User: Which surface does this nanobody cover on its target, a flagellar protein from Bacillaceae?

Target sequence: MSQRNIDIAPQTWDKIAHKAIEANKMGVTEALFITANAALIVSTENNKVITVMDRDEATSQIFTKINGTIIIDK

Starting nanobody: QVQLQESGGGLVQAGGSLRLSCAASGSTSSIDSMGWYRQAPGKQRELLASINSGGSTDYADSVKDRFTISRDNAKNTVYLQINSLKPEDTAVYYCNSIIYGSDIFWTDYWGQGTQVTVSS

This is the structural model for those sequences.
């Protein structure tokens, strides 16, 4: 898993975790999170970030296993 | 490792207020964030508000003008002040806590919930 210097603020991590929990209650098992500077693949059933990438890296990806998308505006 | 106990629910008339409490015990110094959720009959559980160890708060748009989350670190207790209550606020209210792990992994703990019933 390849990552570069991607900073996610502590309060953004809180939003990711709480939204992942909420999404799992709705039946999401794997979600794409879009933040201001990153894209994340999150297992909402395993409470785990699978992949973190910057927005430029994300443009080259095809996300085939996600069943939810969460956009975090900050 | 963390136990959560909600309290403060009950029957209240529309327009009224309640203060919900969530007391944490166990490994409380490890808690990174706490949140309040609710689940109405036939609906999905929804996030209402959260507060982290640094005091940063966040709110769902649907409640941000009526609900306030706060924390008393000395008591390991998080509160949700719920004002201007409407019949549609009737739900079981749940508290949770989140502890982050080393690989961007988290563990969540839940209380049993407290019933809020708003009558007209």
């Amino acid at each position: 898993m390849s990552q570069r210097n991607i900073d996610i603020a502590p309060q953004t991590w809180d939003k990711i975790a709480h939204k992942a929990i909420e999404a799992n209650k709705m039946g999401v098992t794997e979600a794409l999170f879009i933040t201001a500077n990153a894209a994340l693949i999150v297992s909402t059933e395993n409470n785990k970030v699978i992949t973190v990438m910057d927005r430029d890296e994300a443009t080259s990806q095809i996300f085939t296993k996600i069943n939810g998308t969460i956009i975090i505006d900050k | 490792q963390v136990q959560l106990q909600e309290s403060g629910g009950g029957l209240v008339q529309a327009g009224g207020s309640l203060r919900l409490s969530c007391a944490a015990s166990g490994s409380t110094s490890s808690i990174d964030s706490m949140g309040w959720y609710r689940q109405a009959p036939g609906k999905q559980r929804e996030l209402l508000a959260s507060i982290n160890s640094g005091g940063s708060t966040d709110y769902a748009d649907s409640v941000k003008d009526r609900f306030t989350i706060s924390r008393d670190n000395a008591k390991n207790t998080v509160y949700l002040q719920i004002n201007s209550l409407k019949p549609e606020d009737t739900a079981v209210y749940y508290c949770n806590s989140i502890i982050y792990g080393s690989d961007i992994f988290w563990t969540d703990y839940w209380g049993q919930g407290t019933q809020v019933t708003v009558s007209s």

Reply: It covers a helical face, from target Gln11 to Met26, and neighbouring strands carrying target Val42, Asn47, Lys48 and Val49. The binder's framework and CDRs meet the helix, while CDR3 also reaches the strands. All structures and binding effects here are model predictions, not experimental findings.

Numbering is sequential along each chain, with no antibody scheme, and residues are the binder's unless marked as the target's. Each round changes the incumbent, the best design so far.

User: Does G35Y+I104Y make binding stronger or weaker?

Reply: Much weaker, by prediction, with no reliable pose. Gly35 only grazes target His18, while Ile104 rests against target Trp13 and Val49. A ring may not fit where glycine sits, but either change could be responsible.

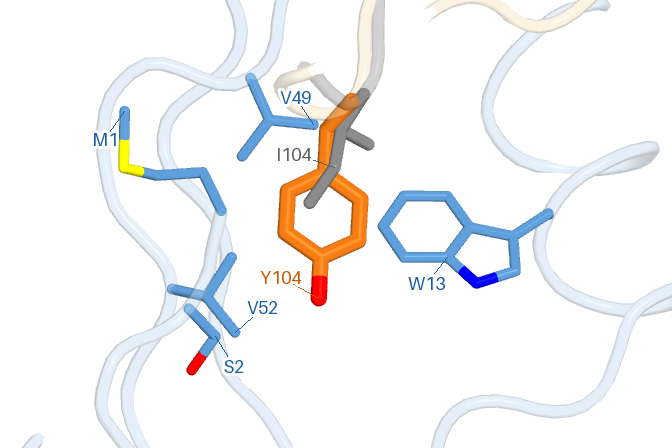
I104Y near target Trp13 and Val49, with the old side chain gray, the new one orange and target residues blue. Dashes in these pictures mark polar contacts in a single prediction; a bond that most other predictions lack is treated as absent in the text.

User: What happens to affinity with S33R+G35P?

Reply: Predicted affinity falls sharply, and the placement becomes uncertain. In CDR1, Ser33 hydrogen-bonds to target His18, with Gly35 close by. Arginine may crowd that spot, and proline may distort the backbone.

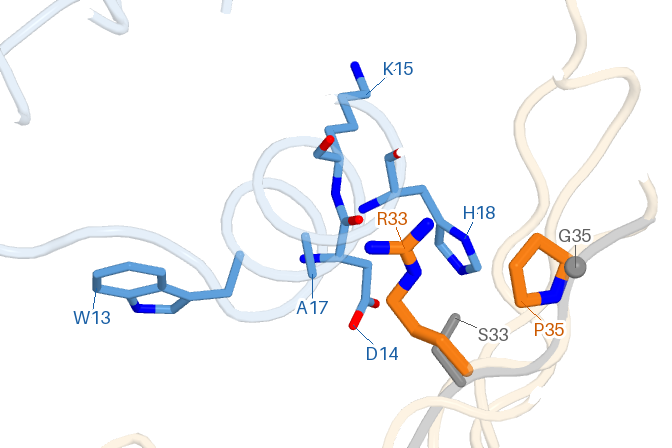
S33R+G35P laid onto the incumbent's pose, near target Asp14 and His18.

User: Does D58Q+W106G favour or disfavour binding?

Reply: It strongly disfavours predicted binding, leaving no dependable pose. Asp58 touches target Lys15. Trp106 lies between helix and strands, against target Ala17, Ala20 and Val42, and hydrogen-bonds to target Asn47. Glycine would leave that space empty, a plausible cause.

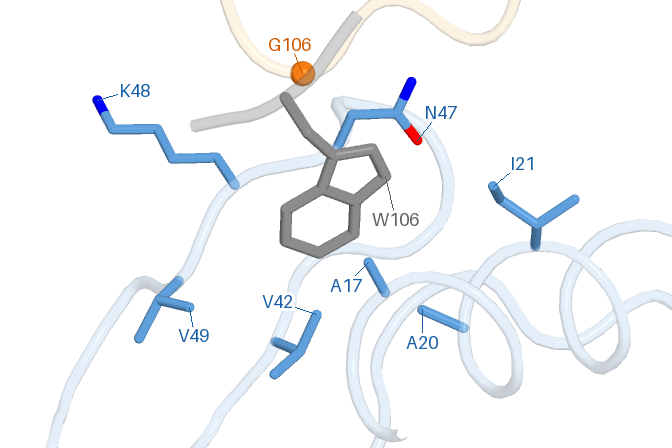
W106G laid onto the incumbent's pose, near target Ala20, Val42 and Asn47.

User: Is I98T+W106Q neutral?

Reply: No, it is predicted to be very detrimental, with no settled pose. Ile98 covers target Ala17, His18 and Ile21, beside the patch under Trp106. Both replacements are smaller and more polar, which probably suits this largely nonpolar surface poorly.

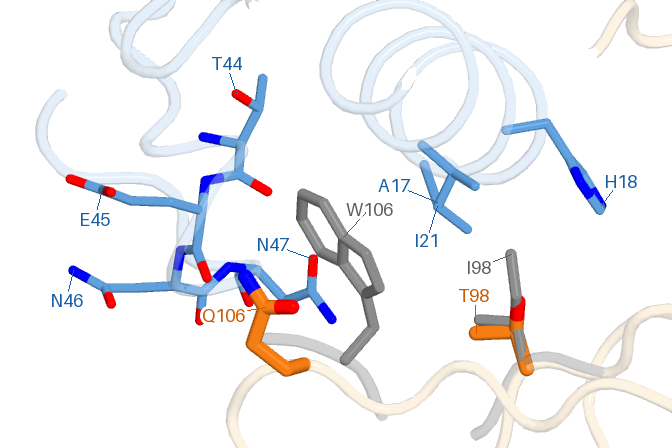
I98T+W106Q laid onto the incumbent's pose, near target Ala17, Ile21 and Asn47.

User: Does G35N+S50R reduce the binder's hold?

Reply: Yes, the modelled hold is greatly reduced, and no convincing complex emerges. Gly35 and CDR2's Ser50 both border target His18, which also hydrogen-bonds to framework Tyr37. Larger side chains may overcrowd the histidine.

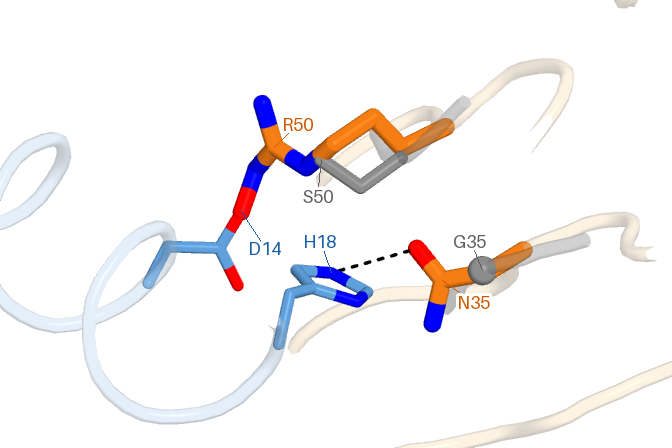
G35N+S50R near target Asp14 and His18.

User: Is S33V+D108L stronger or weaker?

Reply: Far weaker in prediction, without a trustworthy pose. Ser33 hydrogen-bonds to target His18, and Asp108 to target Asn47 while touching target Ile21. Neither new side chain can form such bonds, which may explain the loss.

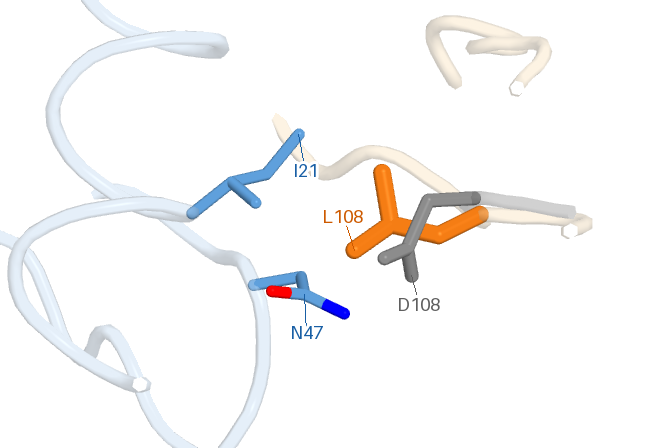
D108L near target Ile21 and Asn47.

User: How does affinity respond to S33R+F105I?

Reply: Computed affinity drops steeply, and the pose is unresolved. Phe105 lies along target Asn47 and Lys48. Arginine again replaces the small serine beside target His18, making it a suspect, though the isoleucine may contribute.

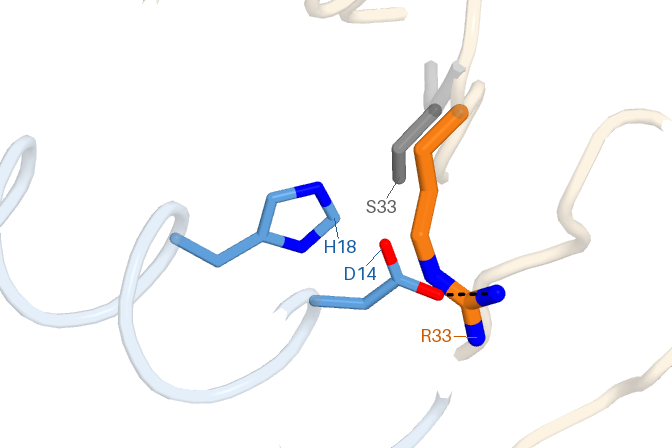
S33R near target Asp14 and His18.

User: Does I98L+I104R help or hinder binding?

Reply: It helps, by prediction, and becomes the incumbent. Leu98 still covers target Ala17, His18 and Ile21. Arg104 still touches target Trp13 and pairs backbones with target Val49. Tyr100 loses its hydrogen bonds to the target backbone, and Phe105 leaves target Lys48, so the contacts don't explain the gain.

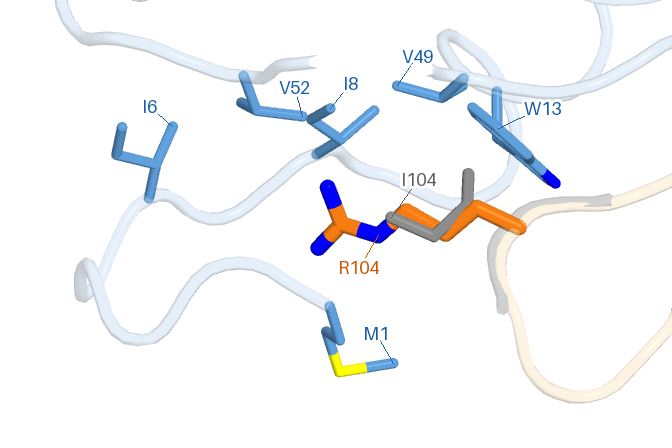
I104R near target Ile8, Trp13 and Val49.

User: Is D103E+W106L a neutral change?

Reply: No, the predicted harm is large, and the binder has no clear placement. Asp103 forms a salt bridge with target Lys48, and glutamate keeps the charge. The likelier problem is leucine, which lacks both the breadth of Trp106 and its hydrogen-bonding ring nitrogen.

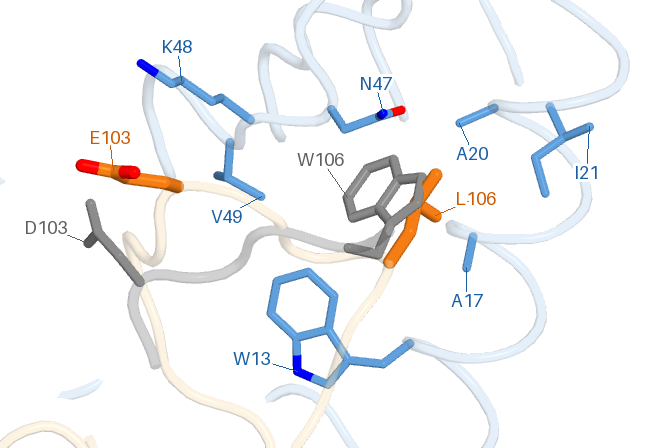
D103E+W106L near target Ala20, Asn47 and Lys48.

User: Does Y100N+D103T loosen the hold?

Reply: Yes, the computed hold is far looser. Asn100 keeps a hydrogen bond to target Asp14 but loses tyrosine's packing against target Trp13 and Asp14. Thr103 gives up the salt bridge to target Lys48 and merely brushes target Trp13. Either loss could matter.

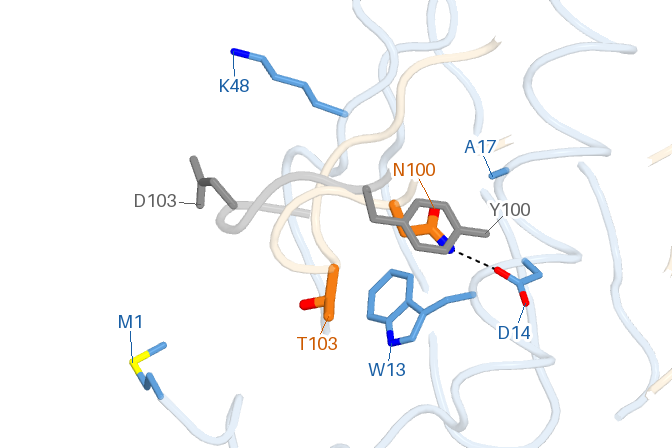
Y100N+D103T near target Trp13, Asp14 and Lys48.

User: Stronger or weaker with L98M+R104I?

Reply: Weaker, the prediction says. Met98 touches the same residues as leucine. Ile104 now meets target Lys48, losing target Trp13 and the backbone pairing with target Val49. Isoleucine makes those contacts in the starting design, so it alone doesn't explain the shift.

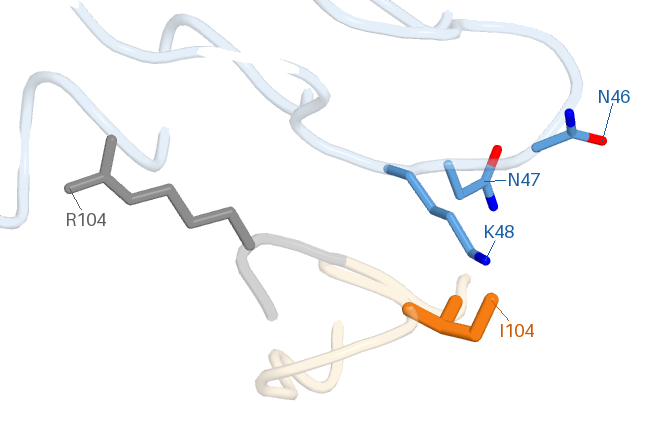
R104I near target Asn47 and Lys48, with the old binder laid onto the new pose.

User: What does N96S+Y100G do to affinity?

Reply: Predicted affinity falls a long way, with no credible pose. Asn96, at the base of CDR3, has only glancing contact with target His18 and Ile21. Glycine removes the Tyr100 ring from target Trp13 and Asp14 and may make the loop too flexible.

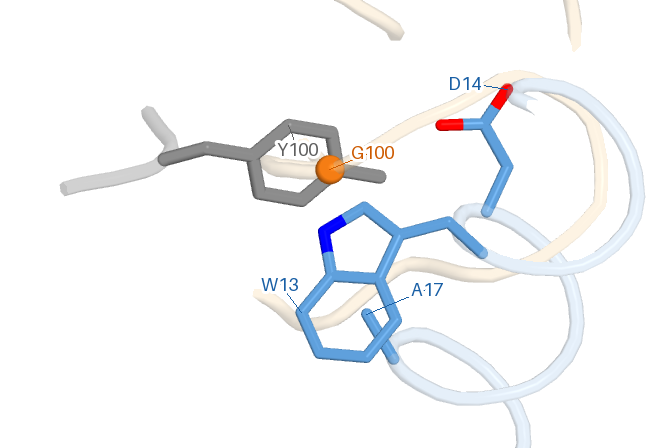
Y100G laid onto the incumbent's pose, near target Trp13, Asp14 and Ala17.

User: Is binding favoured or disfavoured by S33R+T57I?

Reply: Heavily disfavoured in the model, which cannot place the binder reliably. Thr57 in CDR2 scarcely reaches target Gln11. Arg33 has now fared badly with three different partners, suggesting it is a poor substitute for serine beside target His18.

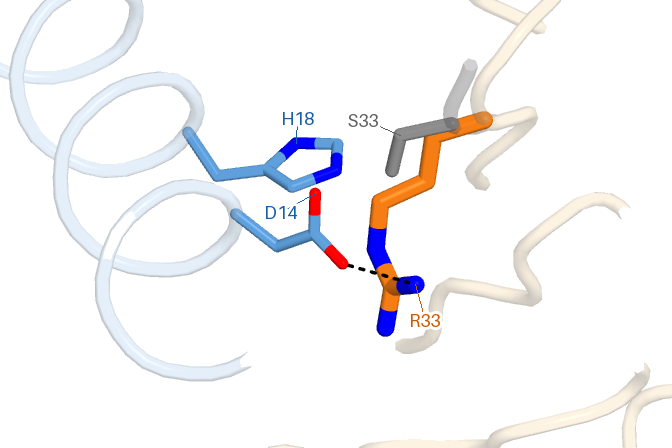
S33R beside target Asp14 and His18.

User: Would N96S+Y100N be neutral?

Reply: No, it is expected to be highly detrimental, and the pose is indeterminate. Every replacement of Tyr100 has accompanied a large loss, so its ring against target Trp13 probably matters. Ser96, near target His18, could share the blame.

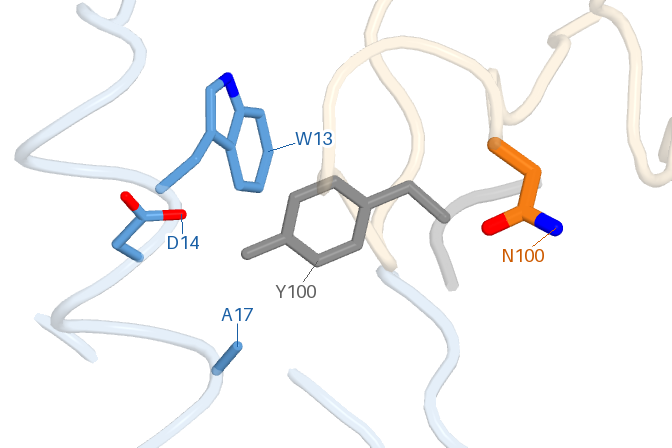
Y100N near target Trp13, Asp14 and Ala17.

User: Does D58E+D103N weaken the hold?

Reply: Yes, the predicted hold is reduced. Glu58 preserves the incumbent's salt bridge with target Lys15, but uncharged Asn103 loses the one with target Lys48. Framework Leu47 also stops packing against target Glu22, although Phe105 regains target Lys48. The lost charge pair may contribute.

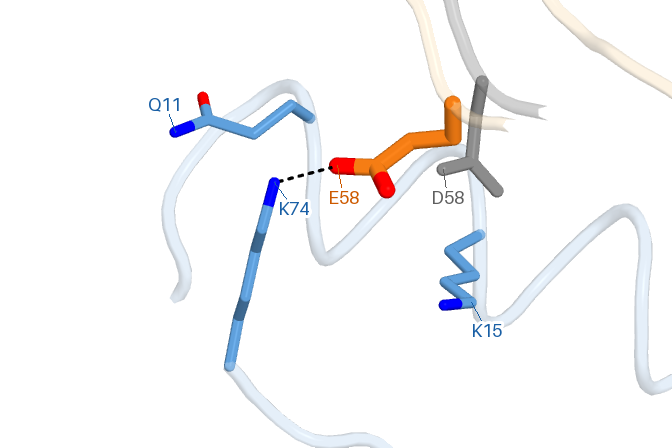
D58E near target Gln11 and Lys15.

User: Is R104L+F105N the stronger binder or the weaker?

Reply: Much stronger by prediction, and it takes over as incumbent. Leu104 retains target Trp13 and the backbone pairing with target Val49, and plausibly suits these nonpolar neighbours better than a charged group. Asn105 touches target Lys48, where phenylalanine touched target Asn47, and Asp103 gains a backbone hydrogen bond to that lysine. The credit can't be divided.

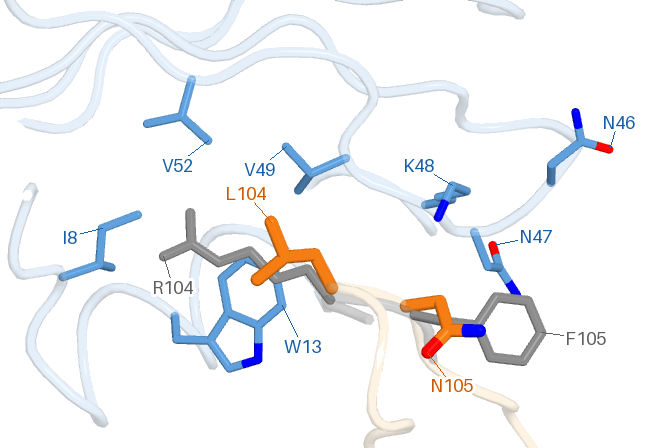
R104L+F105N near target Trp13, Lys48 and Val49.

User: Where does affinity go with D58N+D103E?

Reply: Predicted affinity holds about steady, so the incumbent stays. Asn58 trades the salt bridge with target Lys15 for hydrogen bonds to target Gln11. Glu103 keeps the bridge to target Lys48 but not the backbone bond. Ser33 and Ser50 take over from Asn52 in bonding to target Asp14. These exchanges may cancel out.

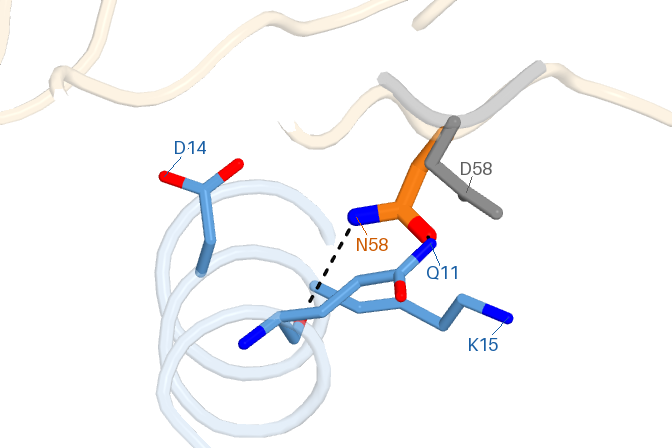
D58N near target Gln11, Asp14 and Lys15.

User: Does N52E+L104W work for or against binding?

Reply: It favours predicted binding and becomes the incumbent. Trp104 keeps leucine's contacts and also reaches target Ile8 and Leu40, probably filling the hydrophobic patch more completely. Glu52 touches target Asp14 without asparagine's hydrogen bond, while Ser33 gains one to it. Asp103 loses its bonds to target Lys48, so that salt bridge is evidently dispensable here. Neither change is tested alone.

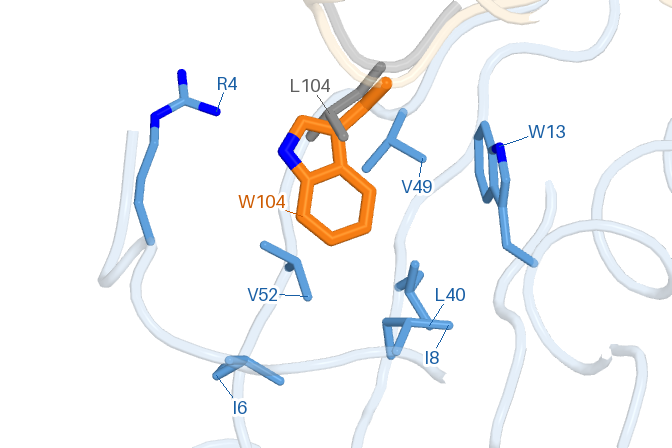
L104W near target Ile8, Trp13, Leu40 and Val49.

User: Which design is best overall?

Reply: This last incumbent, which carries N52E+I98L+I104W+F105N relative to the start. Its predicted binding is far better, and its modelled interface is confident.

Final sequence: QVQLQESGGGLVQAGGSLRLSCAASGSTSSIDSMGWYRQAPGKQRELLASIESGGSTDYADSVKDRFTISRDNAKNTVYLQINSLKPEDTAVYYCNSLIYGSDWNWTDYWGQGTQVTVSS

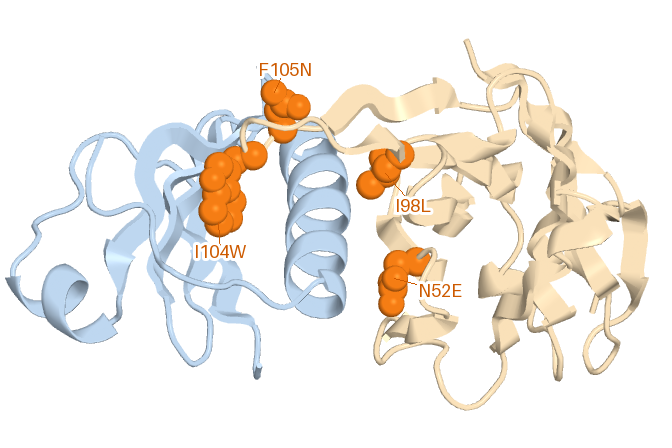
The final complex, with the target pale blue, the binder pale orange and side chains differing from the start as orange spheres.

User: What does this target want from a binder?

Reply: The predictions favour a CDR3 that lays large hydrophobic side chains across helix and strands. That means Trp106 against target Ala17, Ala20 and Val42, Tyr100 against target Trp13 and Asp14, and leucine at 98 over target His18 and Ile21. Position 104 does best with tryptophan, reaching target Ile8 and Leu40, while 105 can be small and polar. The backbones of 104 and 106 pair with target Val49 and Asn47.

Around target His18, the predictions favour small residues: Ser33, Gly35 and Ser50. The best design also keeps Tyr37 bonded to that histidine and Asp108 to target Asn47, whereas the salt bridges from 58 and 103 appear negotiable.

They argue against crowding target His18, shrinking Tyr100 or Trp106, and making 33 and 108 nonpolar together. Because every round pairs two changes, each single-position preference remains an inference.